The target is a DUF7689 domain-containing protein from Cyanophyceae, or possibly one domain of it. Its binding site joins a helical face rich in alanine, tyrosine and leucine to strands and loops bearing several basic side chains.

Target sequence: MPQEETIAAYIQAYQTLGYEICQGEGLEVGYQKIAIYVDSSGIPTHAARQLANSKWTSKLGWLEDIEHELDGLTGDRYGVVAQILKRAIN

The minibinder has 69 residues and meets this site with two helices and their connecting loop.

Starting sequence, our initial lead: SLLAQLRELLAAMRNMFSEMLDLMKAAESEAGDGMPPEPYTEEQKQAFRNALNNVVASVEQKVREAEQQ

This is the structural model for those sequences.
Amino acid sequence: MPQEETIAAYIQAYQTLGYEICQGEGLEVGYQKIAIYVDSSGIPTHAARQLANSKWTSKLGWLEDIEHELDGLTGDRYGVVAQILKRAIN
Amino acid sequence: SLLAQLRELLAAMRNMFSEMLDLMKAAESEAGDGMPPEPYTEEQKQAFRNALNNVVASVEQKVREAEQQ
């Protein structure tokens, strides 16, 4: 199904950058995290990256990046967090 | 209609392509949170772009097939 293939393909794309699937959304020292959101049909809608203060940043449409809680964007527009990925830094 | 749904999916995939590229560039070039990002290699960046292009191309093919109905 295209929706399921799409999120899997985006996960695979980030794995080429060294990311791996992660279940926790909490800050892990030495790791950078990203999150992928999906709508009610499972179509990827949005992505965010975690900041060192444990909040997240993302771009809302054409606007400048904003700082937000991970669950602060959940709702009708972006849906829910479907996958978190992490990669080792430093 | 199926075609209209596929076209909406294609638009969503192109938007995600743009967001994923911007997110990758932000992670590579900024220390806005006080932690410098680990650099990606040029090979990693090219593989990432290729993977994203493949996702979009898959949906583009489905749109072309639907348009030929």
């Amino acid at each position: 199904m295209p929706q399921e293939e799409t999120i899997a393909a985006y996960i695979q794309a980030y794995q080429t950058l060294g990311y791996e699937i992660c279940q926790g959304e909490g800050l892990e020292v030495g790791y950078q995290k990203i999150a992928i959101y999906v709508d009610s049909s499972g179509i990827p809608t949005h992505a965010a990256r975690q900041l060192a203060n444990s909040k997240w940043t993302s771009k809302l449409g054409w606007l400048e990046d904003i700082e937000h809680e991970l669950d602060g964007l959940t709702g009708d527009r972006y849906g829910v967090v479907a996958q978190i990925l992490k990669r080792a830094i430093n | 209609s199926l075609l209209a749904q596929l076209r909406e999916l294609l638009a969503a995939m192109r938007n995600m392509f743009s967001e994923m590229l911007d997110l990758m560039k932000a992670a590579e070039s900024e220390a806005g949170d006080g932690m410098p990002p680990e650099p990606y290699t040029e090979e990693q960046k090219q593989a990432f772009r290729n993977a994203l292009n493949n996702v979009v191309a898959s949906v583009e093919q489905k749109v072309r097939e639907a348009e030929q109905q």

All structures and binding effects here come from computation, not from measurement.

## Mutant 1: loop aromatics

What follows from D to F at position 33 and P to Y at position 37?

Prediction: The calculation is indifferent, so the current lead stays. In the binder's loop, Y37 gains a contact with target I89, to no evident benefit, while F33 finds no steady partner.

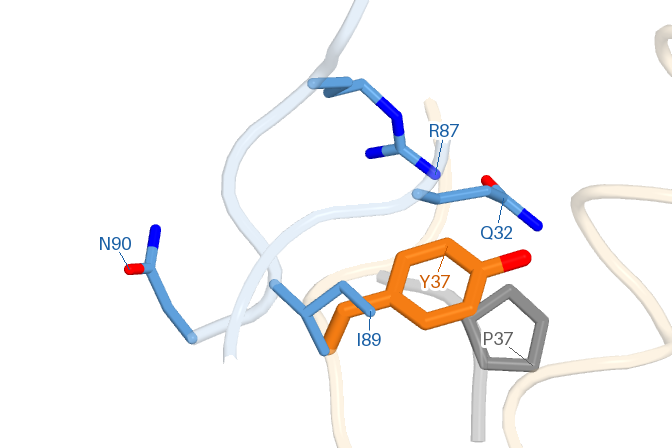
P to Y at position 37 near target R87 and I89, with the old binder overlaid on the new pose (old side chain gray, new orange, target residues blue). Throughout, dashed lines are the polar contacts of just the one model drawn; the text follows the consensus of the predictions, so the two can differ.

## Mutant 2: along helix 1

How about E to R at position 19 with M to L at position 24?

Prediction: Neither version is favored. Binder E19 hydrogen-bonds to target H46 and the target A47 backbone, whereas arginine only grazes that area. Leucine takes over methionine's contact with target L17.

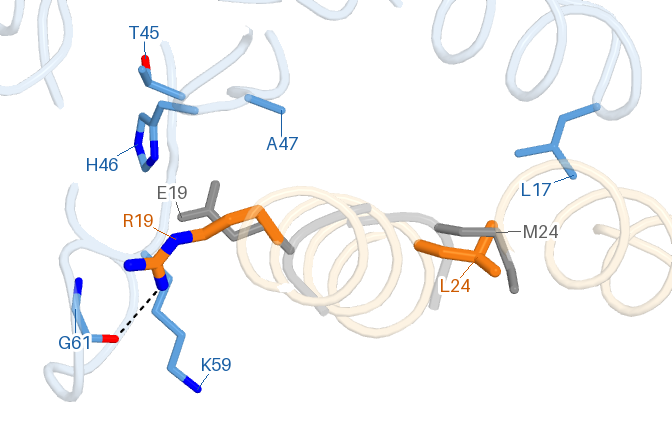
E to R at position 19 and M to L at position 24, with target L17, H46 and A47.

## Mutant 3: polar side chains

What if we combine M to R at position 24 with A to Q at position 51?

Prediction: The calculation disfavors the pair. The original residues, one on each helix, rest against target L17 and A13. Polar groups may suit this nonpolar patch poorly, but the mutant cannot be placed reliably.

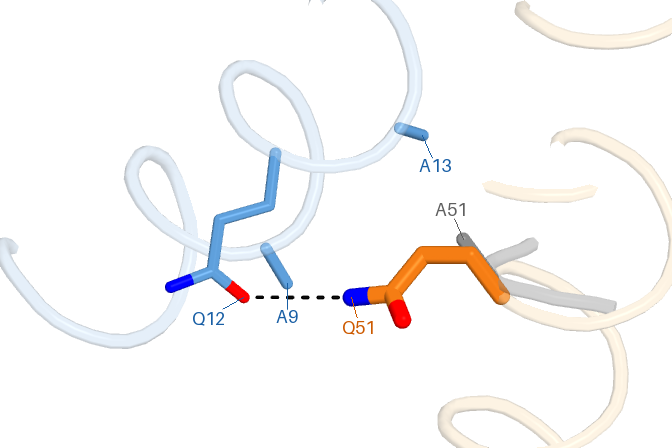
A to Q at position 51, with target A9, Q12 and A13.

## Mutant 4: a methyl group

Does A to G at position 12 matter?

Prediction: The ranking hardly moves. This helix 1 alanine only brushes target I43, so glycine has little contact to lose.

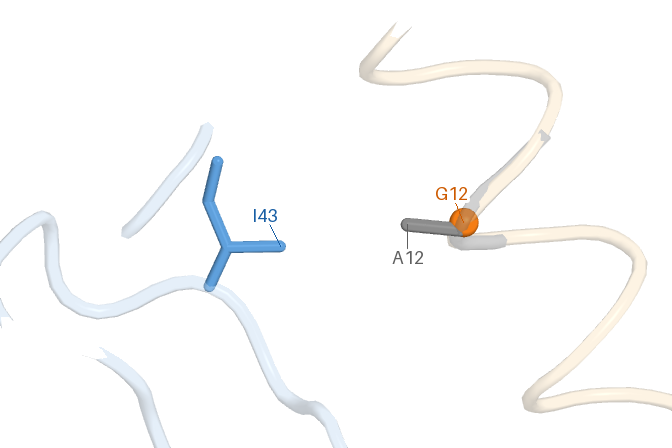
A to G at position 12, beside target I43.

## Mutant 5: moving charges

What comes of E to Q at position 19, L to E at 23, E to Y at 38 and Y to E at 40?

Prediction: This mutant is strongly disfavored, and its pose is uncertain. Binder L23 ordinarily nestles against target I34, A47, A48 and R49, while loop residue Y40 covers target L17 and R87 and hydrogen-bonds to target Y19. Burying carboxylates there is plausibly costly, though no edit is isolated.

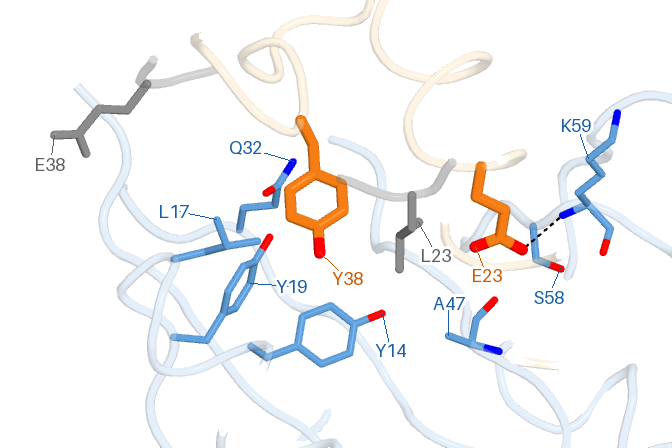
L to E at position 23 and E to Y at position 38, with target Y14, Q32 and A47.

## Mutant 6: position 16

How does M to Y at position 16 fare?

Prediction: Tyrosine is disfavored. From helix 1, methionine fits among target Y10, P44, T45 and H46. A rigid ring may not fit where a flexible chain does, although no dependable pose confirms this.

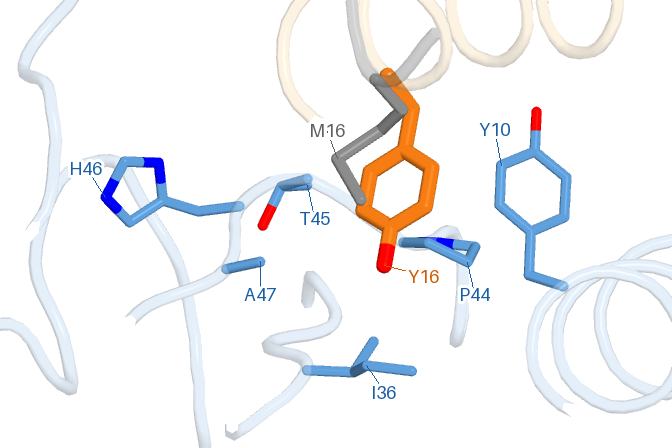
M to Y at position 16, among target Y10, P44, T45 and H46.

## Mutant 7: position 23

And L to Y at position 23?

Prediction: The calculation disfavors this too. The new contacts are unresolved, but leucine's niche against the target's strands may be too small for tyrosine.

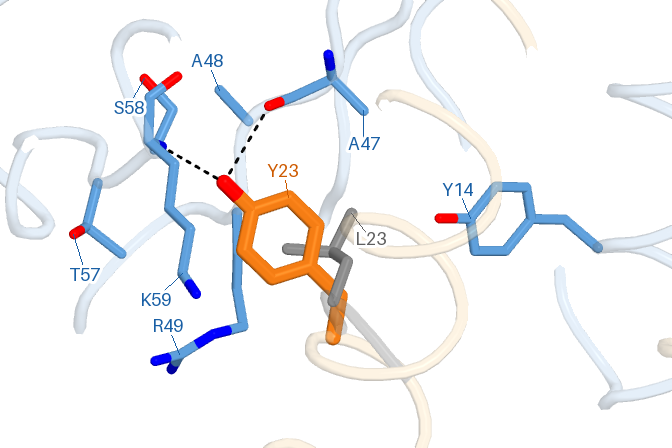
L to Y at position 23, near target A47, A48 and R49.

## Mutant 8: trading polarity

What do E to M at position 19 and M to Q at position 35 do?

Prediction: The result is roughly a tie. Binder M19 gives up glutamate's hydrogen bonds but lies against target H46 and A47. In the loop, glutamine lets go of target A52 and I89.

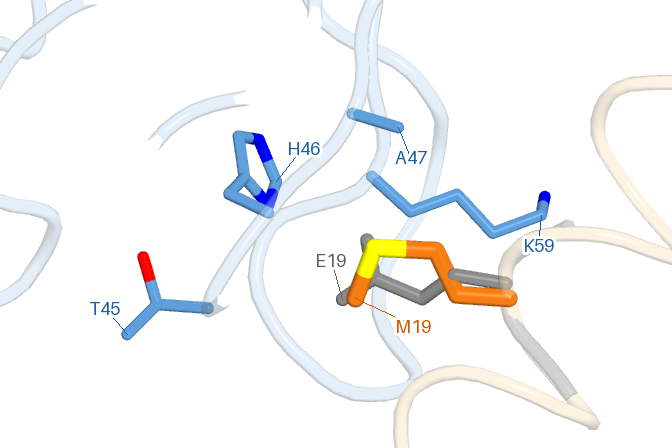
E to M at position 19, beside target H46 and A47.

## Mutant 9: both helices

Where do N to D at position 15, A to G at 27, Q to L at 44 and A to L at 51 take us?

Prediction: The set is heavily disfavored. The first three original residues only skim the target, and binder A51 touches target A13. With no trustworthy pose, the contacts leave this large loss unexplained.

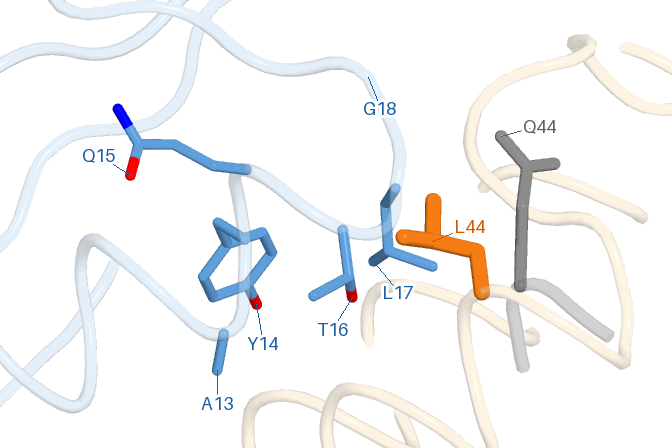
Q to L at position 44, overlaid on the earlier pose near target T16, L17 and G18.

## Mutant 10: two glutamates

What happens with E to S at position 19 and E to M at position 38?

Prediction: The calculation shows no clear preference. Serine loses the hydrogen bonds to target H46 and A47. Binder M38 gives up a salt bridge to target R87 but keeps the backbone hydrogen bond and packs against target Q32, R87 and I89, perhaps compensating.

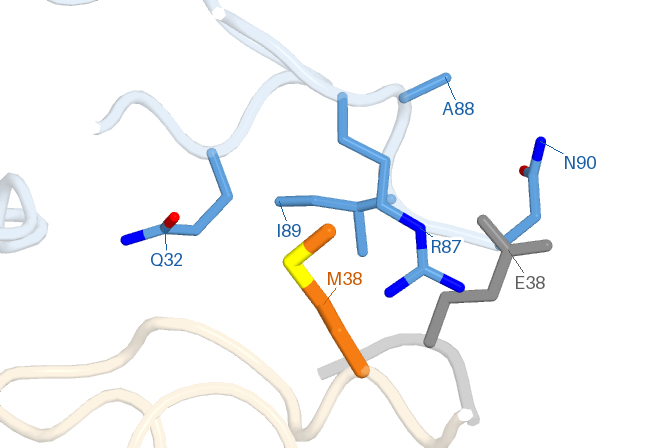
E to M at position 38, with target Q32, R87 and I89.

## Mutant 11: position 51

What about A to I at position 51?

Prediction: The calculation strongly favors it, and this mutant becomes the current lead. From helix 2, alanine reaches only target A13, while isoleucine spans target A9, Q12 and A13. Its branched hydrocarbon probably covers this shallow helical surface more fully. Leucine here belonged to a heavily disfavored mutant, so either shape matters or its companion edits did the damage.

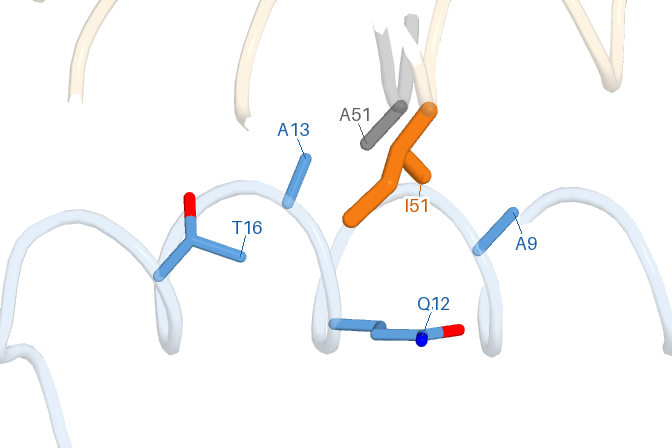
A to I at position 51, with target A9, Q12 and A13.

## Mutant 12: two phenylalanines

Do Y to F at position 40 and K to F at position 62 change things?

Prediction: They leave the ranking about level. Binder F40 loses the hydrogen bond to target Y19 but still covers target L17 and R87, suggesting that the hydroxyl is dispensable. Binder position 62 touches target P2 either way.

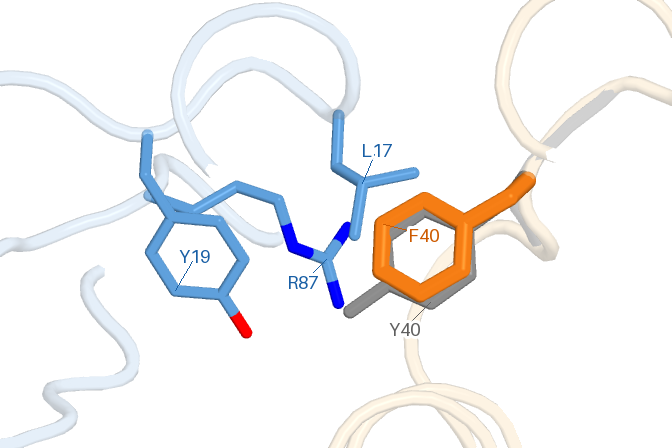
Y to F at position 40, with target L17, Y19 and R87.

## Mutant 13: two tyrosines

How do L to Y at position 9 and E to Y at position 30 compare with the current lead?

Prediction: Together they are disfavored. Binder Y9 adds hydrogen bonds to target T6 and the target P2 backbone, but Y30 forfeits the loop's salt bridge to target R49. That loss may outweigh the gain.

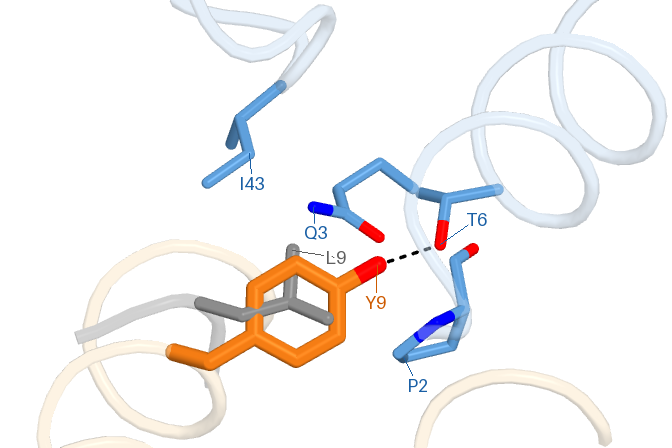
L to Y at position 9, near target P2, Q3, T6 and I43.

## Mutant 14: charge and size

What should we expect from M to R at position 13, L to V at 23, E to K at 30 and P to D at 36?

Prediction: The calculation disfavors the combination. The binder shifts, and its R13 pairs with target E5 in place of methionine's packing against target T6. The shorter valine scarcely reaches leucine's niche, and lysine loses the salt bridge to target R49. Any of these could contribute.

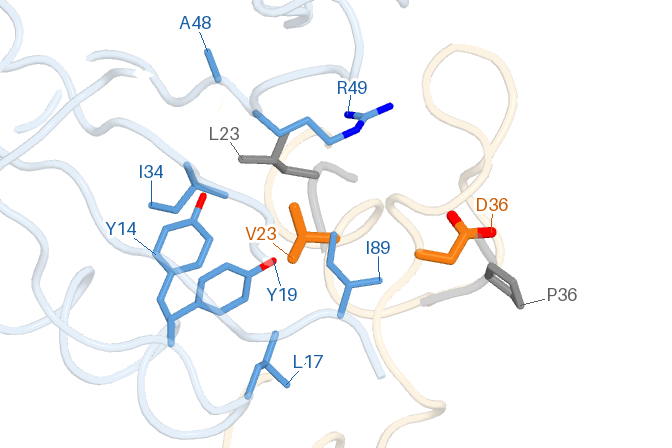
L to V at position 23 and P to D at position 36, with target I34, R49 and I89.

## Mutant 15: side-chain shapes

And E to D at position 19, L to I at 23, A to E at 47 and F to P at 48?

Prediction: The mutant is neither favored nor disfavored. Binder I23 still reaches target I34 and A47, D19 keeps one hydrogen bond, and E47 stays on target T16. Proline often strains a helix, yet here it retains phenylalanine's contacts with target A13 and L17, losing Y14.

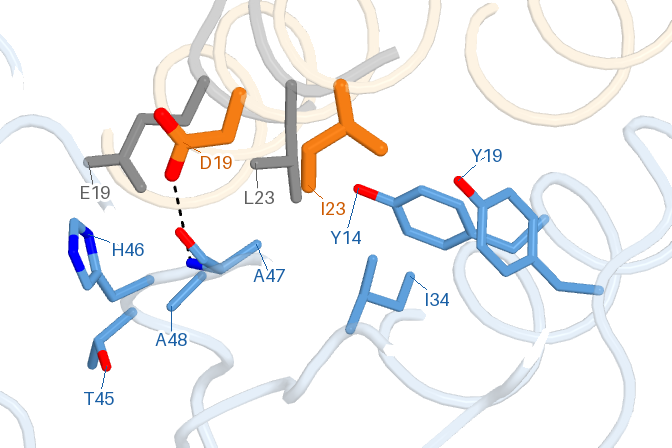
L to I at position 23 and E to D at position 19, with target I34, H46 and A47.

## Mutant 16: histidine and glutamine

What results from A to H at position 27 with V to Q at position 59?

Prediction: The pair is favored and carried into the current lead. Alanine offers target Q32 only a backbone hydrogen bond, whereas histidine hydrogen-bonds to it and packs against both it and target R49. Binder position 59 has no steady contact before or after, so histidine is the more visible explanation, but neither edit is tested alone.

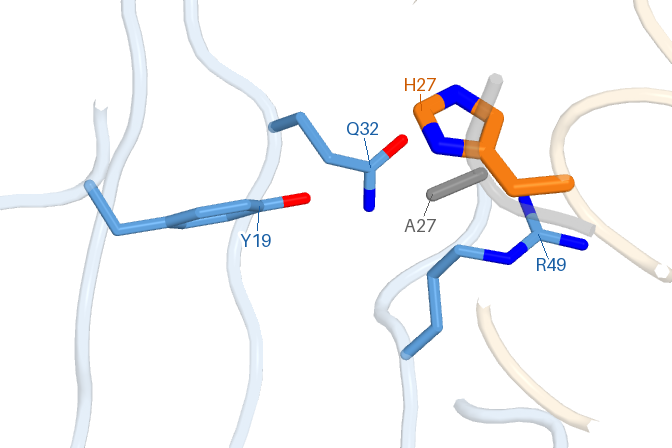
A to H at position 27, with target Y19, Q32 and R49.

## Mutant 17: surface charges

How do A to R at position 12, E to K at 19, D to A at 22 and K to A at 62 perform?

Prediction: The calculation sees little difference, and the current lead stands. Binder R12 gains a salt bridge to target D39, and K19 hydrogen-bonds to target H46 and the T45 backbone. Binder A22 still touches target K59, while position 62 stays out of contact.

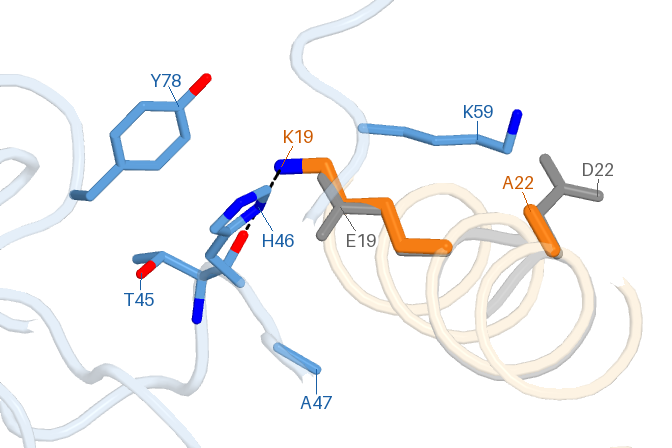
E to K at position 19 and D to A at position 22, with target T45, H46 and K59.

## Mutant 18: helices and loop

What of F to R at position 17, H to A at 27, E to I at 38 and A to N at 47?

Prediction: The calculation favors this set, which becomes the current lead. Binder I38 settles against target Q32, R87 and I89, where the preceding lead's glutamate has no steady contact. Target R49 switches its salt bridge from binder E30 to D33. Binder A27 surrenders histidine's grip, N47 remains on target T16, and R17 has no steady partner. Closer loop packing may explain the gain, though the edits cannot be separated.

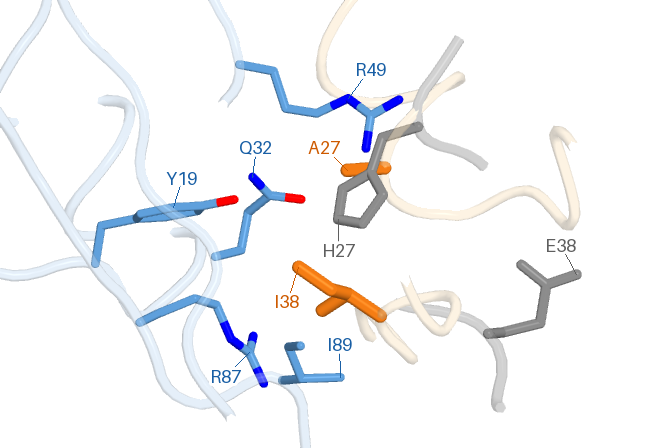
H to A at position 27 and E to I at position 38, with target Q32, R49, R87 and I89.

## What does this target want?

Mutant 18 is the best overall, strongly favored over the start. It carries R17, I38, N47, I51 and Q59, with position 27 back to alanine.

Final sequence: SLLAQLRELLAAMRNMRSEMLDLMKAAESEAGDGMPPIPYTEEQKQNFRNILNNVVASQEQKVREAEQQ

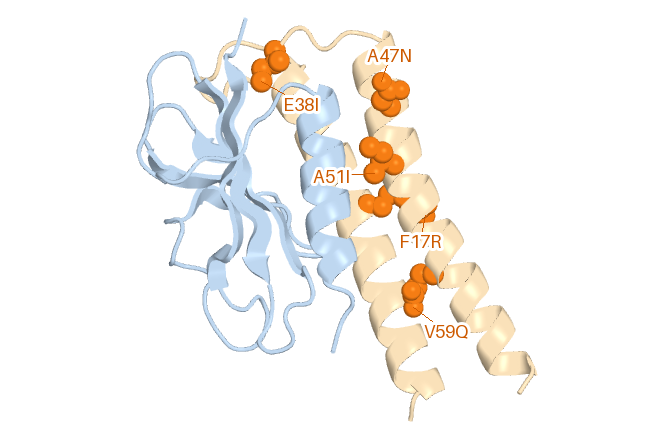
The final complex, with the target pale blue, the binder pale orange and side chains that differ from the start as orange spheres.

The predictions favor hydrophobic cover for the target's helix, most clearly isoleucine at binder position 51, alongside M20, M24, F48, L52 and V55. Toward the strands, they favor flexible methionine at binder position 16 and leucine at 23, where isoleucine also appears tolerated. The favored binder loop has a ring at 40, a nonpolar chain at 38 and an acidic partner for target R49, although that evidence comes from combined edits. Binder position 19 accepts varied side chains despite its hydrogen bonds.

The predictions argue against tyrosine at binder position 16 or 23 and, less certainly, against shortening residue 23, putting charge at 23, 24 or 40, or leaving target R49 unpaired.